# Side-chain changes in a minibinder against an NGN domain-containing protein

The target is an NGN domain-containing protein from Bacteroidales.

Target sequence: MAIDRQKTETVHWHAVFTASRAEKKVRDRLEELGVECFLPVQTVLRQWTYRKSRVVVPVIAGLVFVRVGRQEQVKVLQTKGVVAFLRLKGEAGAAVIPDKQMEDFRFLLDFSEEAVEMTNENIKAGDLVRVVKGSLRGMEGELIRHKGVTKVLVRIDMLGCAMVNIPASFVEKLNK

Starting binder sequence: DPVKILEVFEILARIYPGDYRRVADALFGIFGVKFTVDQIRSMANAYFLAVSIAEERGLTEEYREFKEKWMEAQ

A model of the two together, with the target as the first chain:
């Protein structure tokens, strides 16, 4: 009988650095290996010399997220184009991103009609809200005012905040 | 590997703009290499200045392509 299975292979979300402009290729290679991963992308208008075009770009250039245990971390590092896991001084291993934060981040990117902004700015906590109207209906987050615009924000440990403009009338405060 | 350190530094500097301590902490966690805040500030200033000059001159894509080829050759 296993003594303590909860300590042997717990999976977590981690961030990995990729070689320059290799994010999509790394995502594809990891998927072929059966590794659960997420490359956050969004469509932006890119201005060149004489034209604009729509391009799909990584939201955080040079990062791909993987959900793996420690044994799979070796397989990830051996994948072509993977440089390293994000980790910080004083931590025992690769930085862990809570599942809920990744779920909220993916929801925001999948359903937002507005451009998603990333910031490492130290944003003071806003009111907890639930989005009740629009394409983000059902999402929970913090309601803030940033640069004169009302936004809903989710936090991503180690990386900062993802936020999007939202009318204040589209949200309701939680626990009030 | 200095090339890998530079690649990761550039990503970190874009993710944590102006937060030189966090960049240094991440580089130490990843590679075991210590940088002071002043060293990271100097590296970030030089990097963003080079990018700014390339953009001002309309050479951003040429600069990026040249750098990528040089880094692959190393």
């Amino acid at each position: 009988m296993a003594i303590d299975r909860q300590k042997t292979e717990t999976v977590h979300w981690h961030a990995v650095f990729t070689a320059s402009r290799a994010e999509k290729k790394v995502r594809d290679r990891l998927e072929e290996l059966g590794v659960e991963c997420f490359l956050p992308v969004q469509t932006v208008l890119r201005q060149w010399t004489y034209r604009k075009s729509r391009v799909v770009v990584p939201v955080i250039a040079g990062l791909v997220f993987v959900r793996v245990g420690r044994q799979e971390q070796v397989k990830v590092l051996q994948t072509k184009g993977v440089v390293a896991f994000l980790r910080l001084k004083g931590e025992a291993g690769a930085a862990v991103i809570p599942d809920k934060q990744m779920e909220d981040f993916r929801f925001l990117l999948d359903f937002s009609e507005e451009a998603v902004e990333m910031t490492n700015e130290n944003i003071k906590a806003g009111d907890l809200v639930r989005v009740v109207k629009g394409s983000l209906r059902g999402m929970e987050g913090e309601l803030i005012r940033h640069k004169g615009v009302t936004k809903v924000l989710v936090r991503i440990d180690m990386l900062g905040c993802a936020m999007v403009n939202i009318p204040a009338s589209f949200v309701e405060k939680l626990n009030k | 590997d200095p090339v890998k350190i530079l690649e990761v530094f550039e990503i970190l500097a874009r993710i944590y703009p102006g937060d030189y301590r966090r960049v240094a902490d991440a580089l130490f966690g990843i590679f075991g290499v210590k940088f002071t805040v002043d060293q990271i500030r100097s590296m970030a200033n030089a990097y963003f200045l080079a990018v700014s000059i390339a953009e001002e001159r309309g050479l951003t894509e040429e600069y990026r392509e040249f750098k990528e080829k040089w880094m692959e050759a190393q």

However plausible, the structures and binding effects described here are computed, not measured.

1. The starting design, the first reference, receives L12I + E68D. Binder L12, in helix 1, rests against target F17, while E68, in helix 4, forms a salt bridge with target R21. The pair is expected to hurt binding and is dropped. The variant cannot be placed reliably on the target; one possibility is that the shorter aspartate reaches R21 less easily.

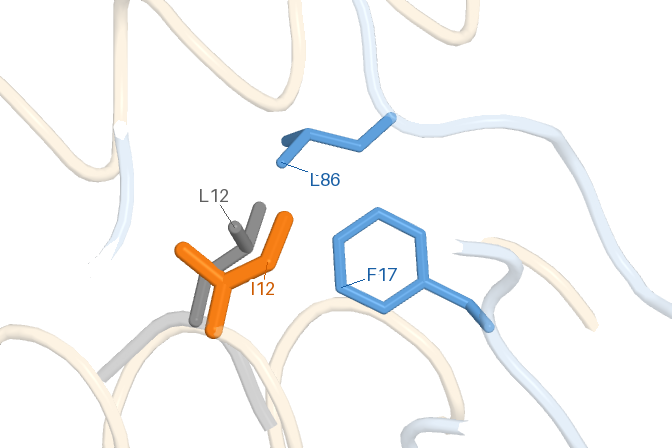
L12I beside target F17 and L86, with the old side chain gray, the new one orange and target residues blue. Dashes in these pictures mark polar contacts in a single prediction; a bond that most other predictions lack is treated as absent in the text.

2. I11T + A26L alters binder I11, which lies against target F17 and G62, and A26 in helix 2, which only grazes target R87. This step is also expected to hurt, so the reference stands. No dependable bound structure emerges. A small, polar threonine probably covers F17 poorly, although the two changes are not separated here.

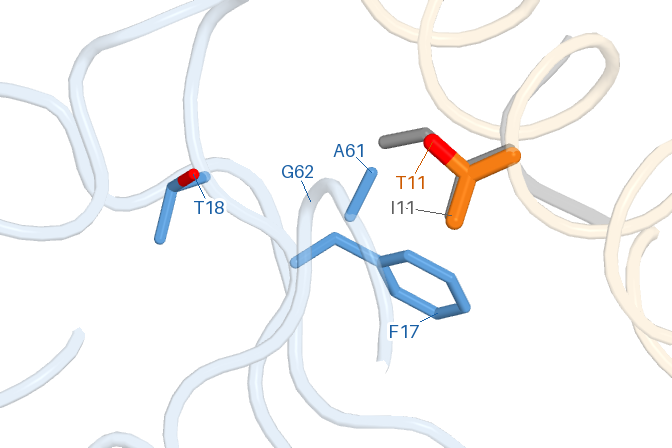
I11T, laid onto the reference pose, near target F17, T18, A61 and G62.

3. R64E reverses the charge of a helix 4 arginine that sits close to target R21. The change is expected to help, and the variant becomes the reference. E64 lies against R21 without a salt bridge, so the likely benefit is relief of the repulsion between two positive side chains.

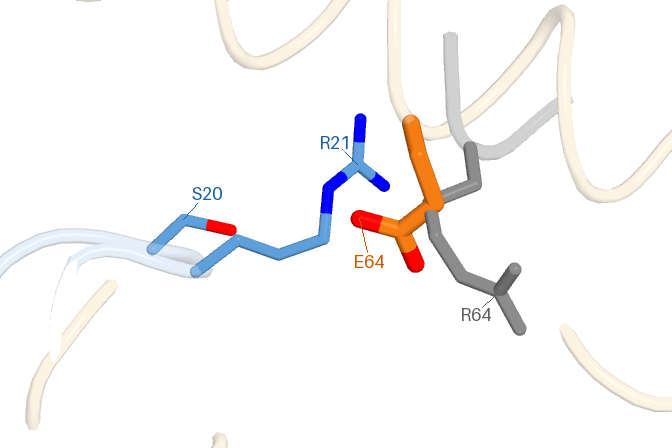
R64E beside target S20 and R21.

4. V8W puts tryptophan in place of a helix 1 valine that touches target F17 and V83. It is expected to hurt badly and is discarded. The binder has no well-defined placement afterwards, which suggests that a space suited to valine cannot hold an indole ring.

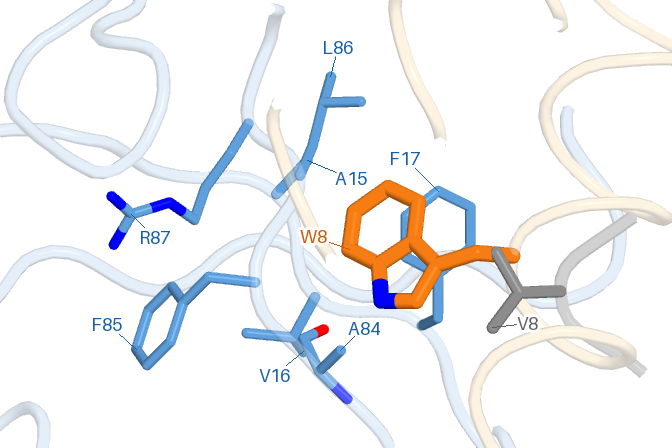
V8W, laid onto the reference pose, with target residues including F17, A84, F85 and L86.

5. In P17S + D25E, the binder's loop residue P17 starts out touching target N120, and D25 in helix 2 contacts target K89, with a hydrogen bond between their backbones. Little difference is expected, and neither change is kept. S17 makes a backbone hydrogen bond to N120 and E25 preserves both interactions with K89, while binder E7 loses its hydrogen bond to the backbone of target S20. These shifts may cancel, and a bond between backbones need not depend on side-chain length.

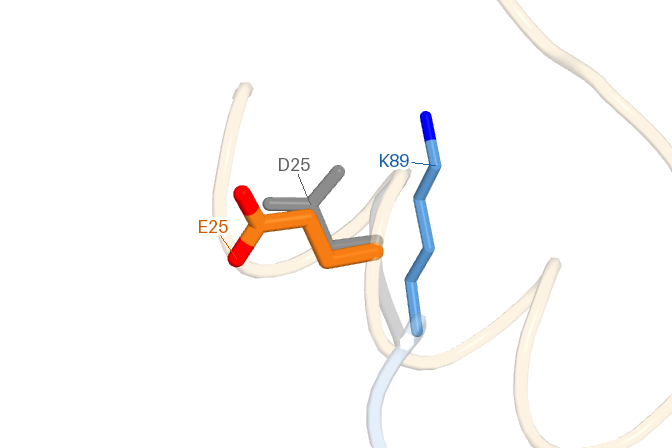
D25E beside target K89.

6. I11W + I15M replaces two helix 1 isoleucines: I11 meets target F17, G62 and L63, and I15 meets target I60, L63 and L159. The combination is expected to hurt severely and is set aside. No reliable complex is predicted. Tryptophan plausibly crowds the target backbone at G62, though methionine may share the blame.

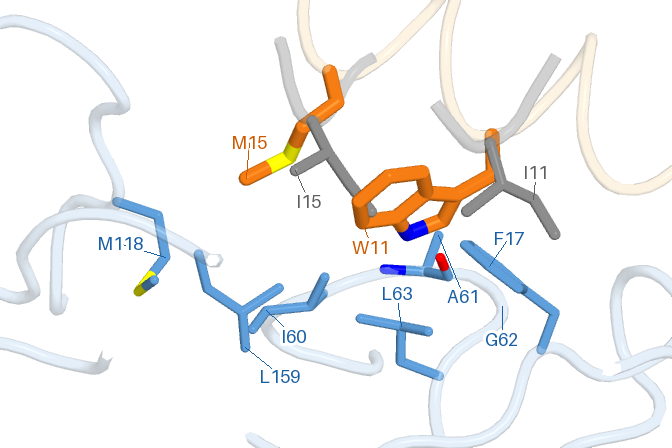
I11W + I15M among target F17, I60, G62, L63 and L159.

7. A26L + F28E acts on helix 2, where A26 skims target L86, R87 and L88, and F28 leans on target K89. Together the changes are expected to help, and both enter the reference. L26 remains marginal and E28 still touches K89. Elsewhere, binder D25 gains a salt bridge with K89, Y16 trades packing against target M158 for N120, and E7 loses its hydrogen bond to target S20. A more acidic setting probably suits the lysine, but neither change can be credited alone.

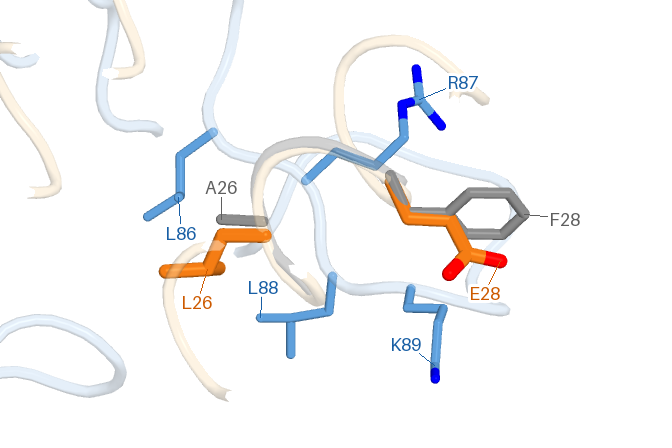
A26L + F28E alongside target L86, R87, L88 and K89.

8. E65D shortens a helix 4 glutamate that has no consistent contact with the target. Binding is expected to stay about the same, and E65 is retained. D65 only brushes target R21, so an equivalent charge at the rim seems to matter little.

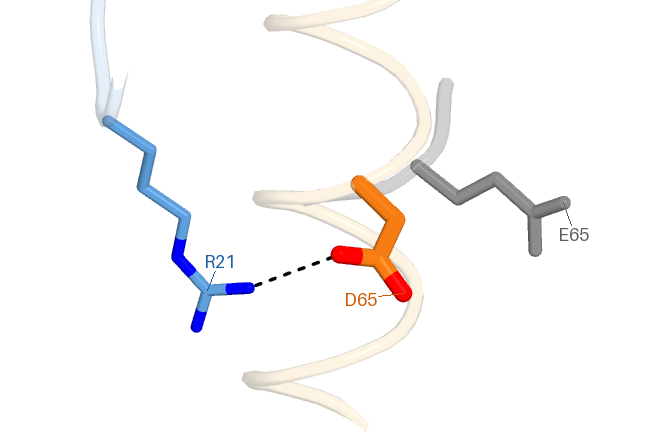
E65D near target R21.

9. I15F + I53F introduces two phenylalanines. In the reference, binder I15 touches target I60, whereas I53 in helix 3 has no lasting target contact. The pair is expected to help greatly and is carried forward. F15 reaches target I60, M118 and L159 and makes a backbone hydrogen bond to N120, while F53 still has no regular partner on the target. Fuller coverage of this hydrophobic patch by F15 is the likely reason, although F53 could act through the binder's fold.

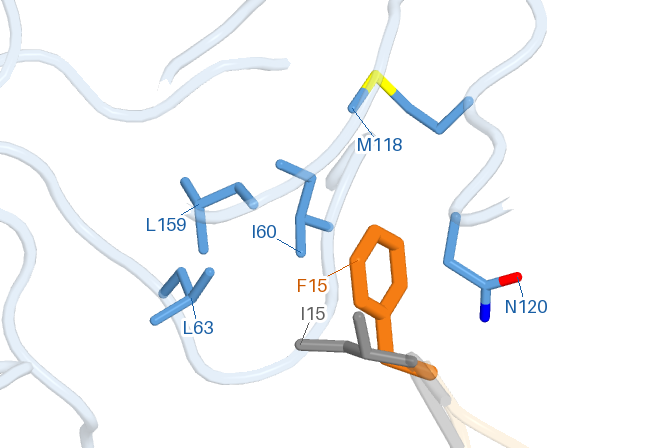
I15F among target I60, L63, M118, N120 and L159.

10. E7L + E68L exchanges two binder glutamates for leucine. E7 contacts target A19, and E68 touches target S20 while forming its salt bridge with R21. The step is expected to hurt, leaving the reference in place. L7 keeps the A19 contact, but L68 merely grazes A19 and S20. Loss of the salt bridge is the probable cost, consistent with step 1.

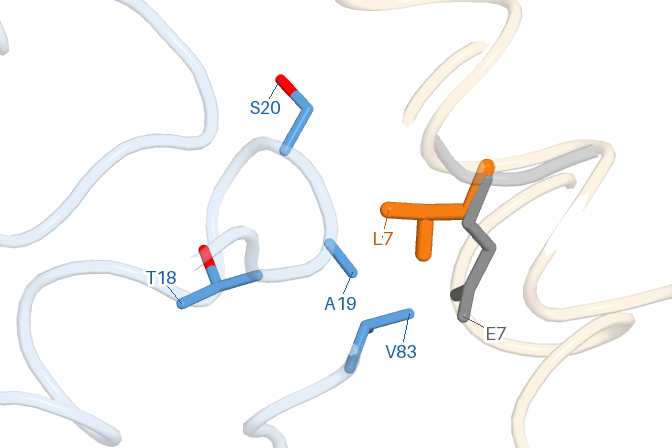
E7L near target T18, A19, S20 and V83.

11. L12V + E64N trims binder L12, beside target F17, and neutralizes E64, beside target R21. The expected effect is negligible, and the pair is not adopted. Both new residues keep those contacts, and binder E7 adds one with target V83. This supports the idea that position 64 chiefly needs to avoid a positive charge. The apparent tolerance of valine also points toward E68D as the liability in step 1.

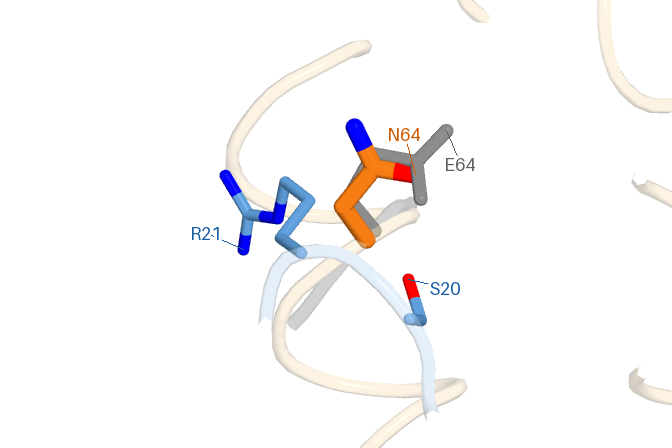
E64N beside target S20 and R21.

12. E7W + E28Q replaces the binder glutamates that touch target A19 and K89, respectively. Expected to hurt substantially, it is not retained. W7 contacts target S20 instead, Q28 stays against K89 and binder D25 gains packing there, while V8 loses contact with target V83. The bulky ring may displace helix 1, and removing a charge near K89 may add to the penalty.

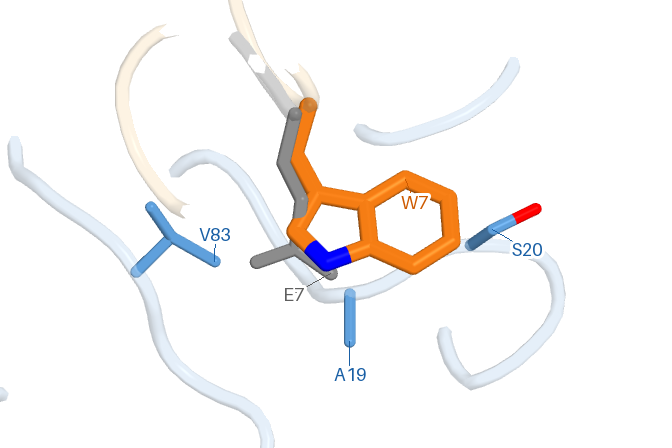
E7W near target A19, S20 and V83.

13. R14E + F31Y involves binder R14, in faint contact with target A61, and F31, which rests on target A84. These changes are expected to hurt considerably, and both are dropped. E14 holds no steady contact, Y31 only skims target V83 and A84, and binder E7 regains its hydrogen bond to the backbone of target S20. The added hydroxyl may fit poorly against this nonpolar strand, but the contacts do not clearly explain so large a loss.

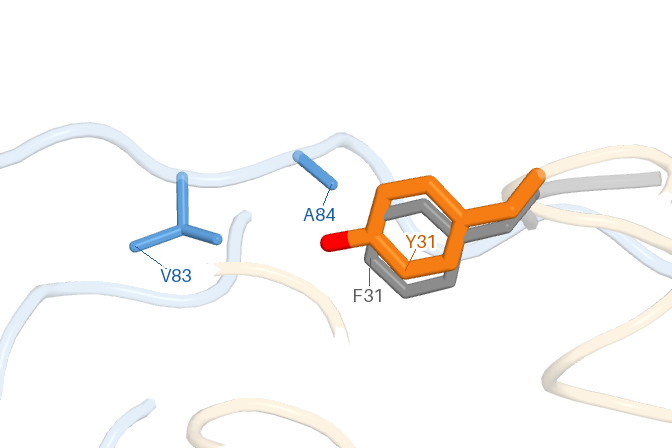
F31Y beside target V83 and A84.

14. E7M + G29A modifies binder E7, against target A19, and G29, which lightly touches target R87, L88 and K89. The step is expected to be roughly neutral, so the reference is unchanged. M7 keeps the A19 contact and A29 sits more closely against that target loop. Binder D25 gains packing with K89, but E28 loses it, and I30 parts from target L86. Contact appears to be redistributed with no net gain.

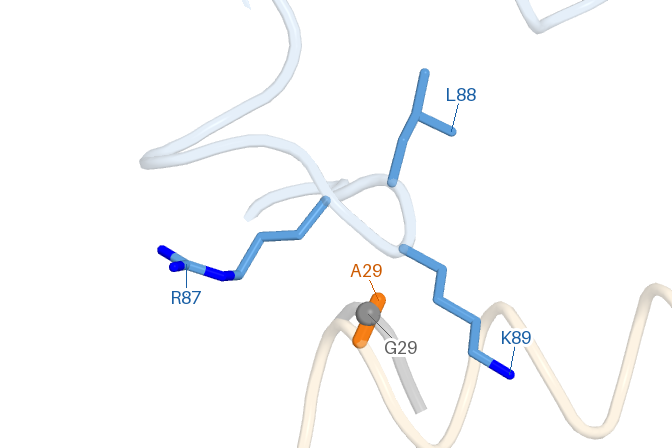
G29A alongside target R87, L88 and K89.

15. I30Y + F31L changes neighbours in helix 2: I30 contacts target F17, L86 and R87, and F31 contacts target A84. The pair is expected to hurt markedly and is rejected. Without a trustworthy bound structure the cause is uncertain, but tyrosine may overfill the space beside F17 while leucine covers less of A84.

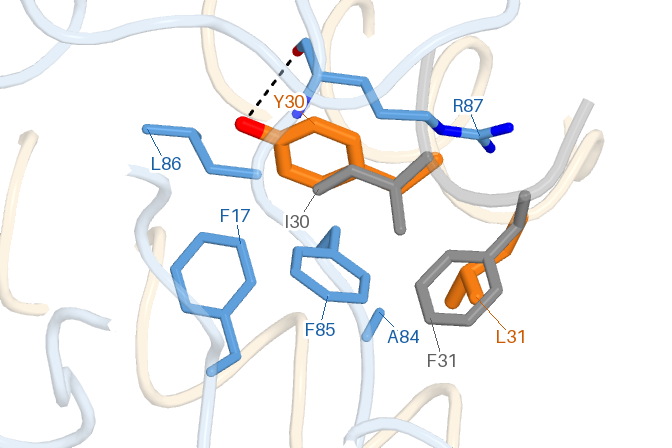
I30Y + F31L among target F17, A84, F85, L86 and R87.

16. E65D is applied to the current reference, in which binder E65 just reaches target R21. No appreciable change in binding is expected, and glutamate stays. D65 does form a salt bridge with R21, but this may add little because binder E61 and E68 already pair with that arginine.

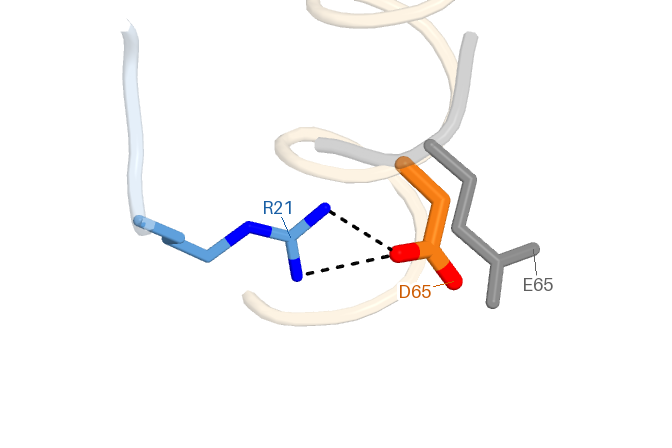
E65D beside target R21.

The best design overall is the reference established in step 9. It carries I15F + A26L + F28E + I53F + R64E and is predicted to bind far better than the starting design.

Final binder sequence: DPVKILEVFEILARFYPGDYRRVADLLEGIFGVKFTVDQIRSMANAYFLAVSFAEERGLTEEYEEFKEKWMEAQ

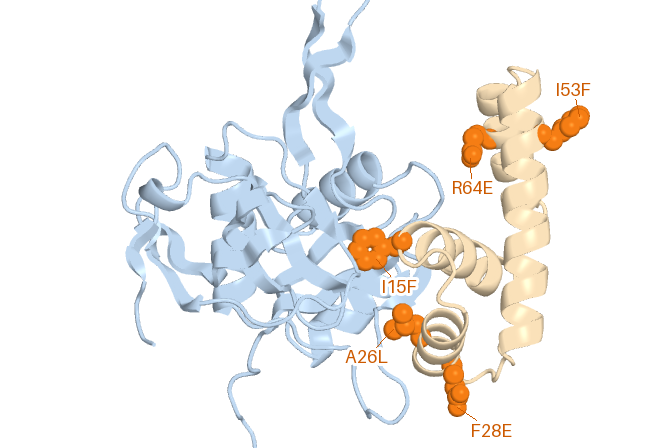
The whole final complex, with the target pale blue, the binder pale orange and side chains that differ from the start as orange spheres.

The predictions favor a binder that surrounds target F17 with compact aliphatic side chains at positions 8, 11, 12 and 30, with valine apparently tolerated at 12. Phenylalanine suits binder position 15, facing target I60, M118 and L159, and position 31, facing target A84. Binder Y16, never varied, hydrogen-bonds to the backbone of target M158 and L159. Around this core, acidic side chains are favored at binder positions 25 and 28 for target K89, and at 61 and 68 for target R21, with an acidic or neutral polar residue at 64.

The clearest features to avoid in the binder are tryptophan at 8 and arginine at 64, since both positions are tested alone. Paired changes also argue against large aromatics at 7, 11 and 30, threonine at 11, departures from phenylalanine at 31, and shortening or neutralizing E68.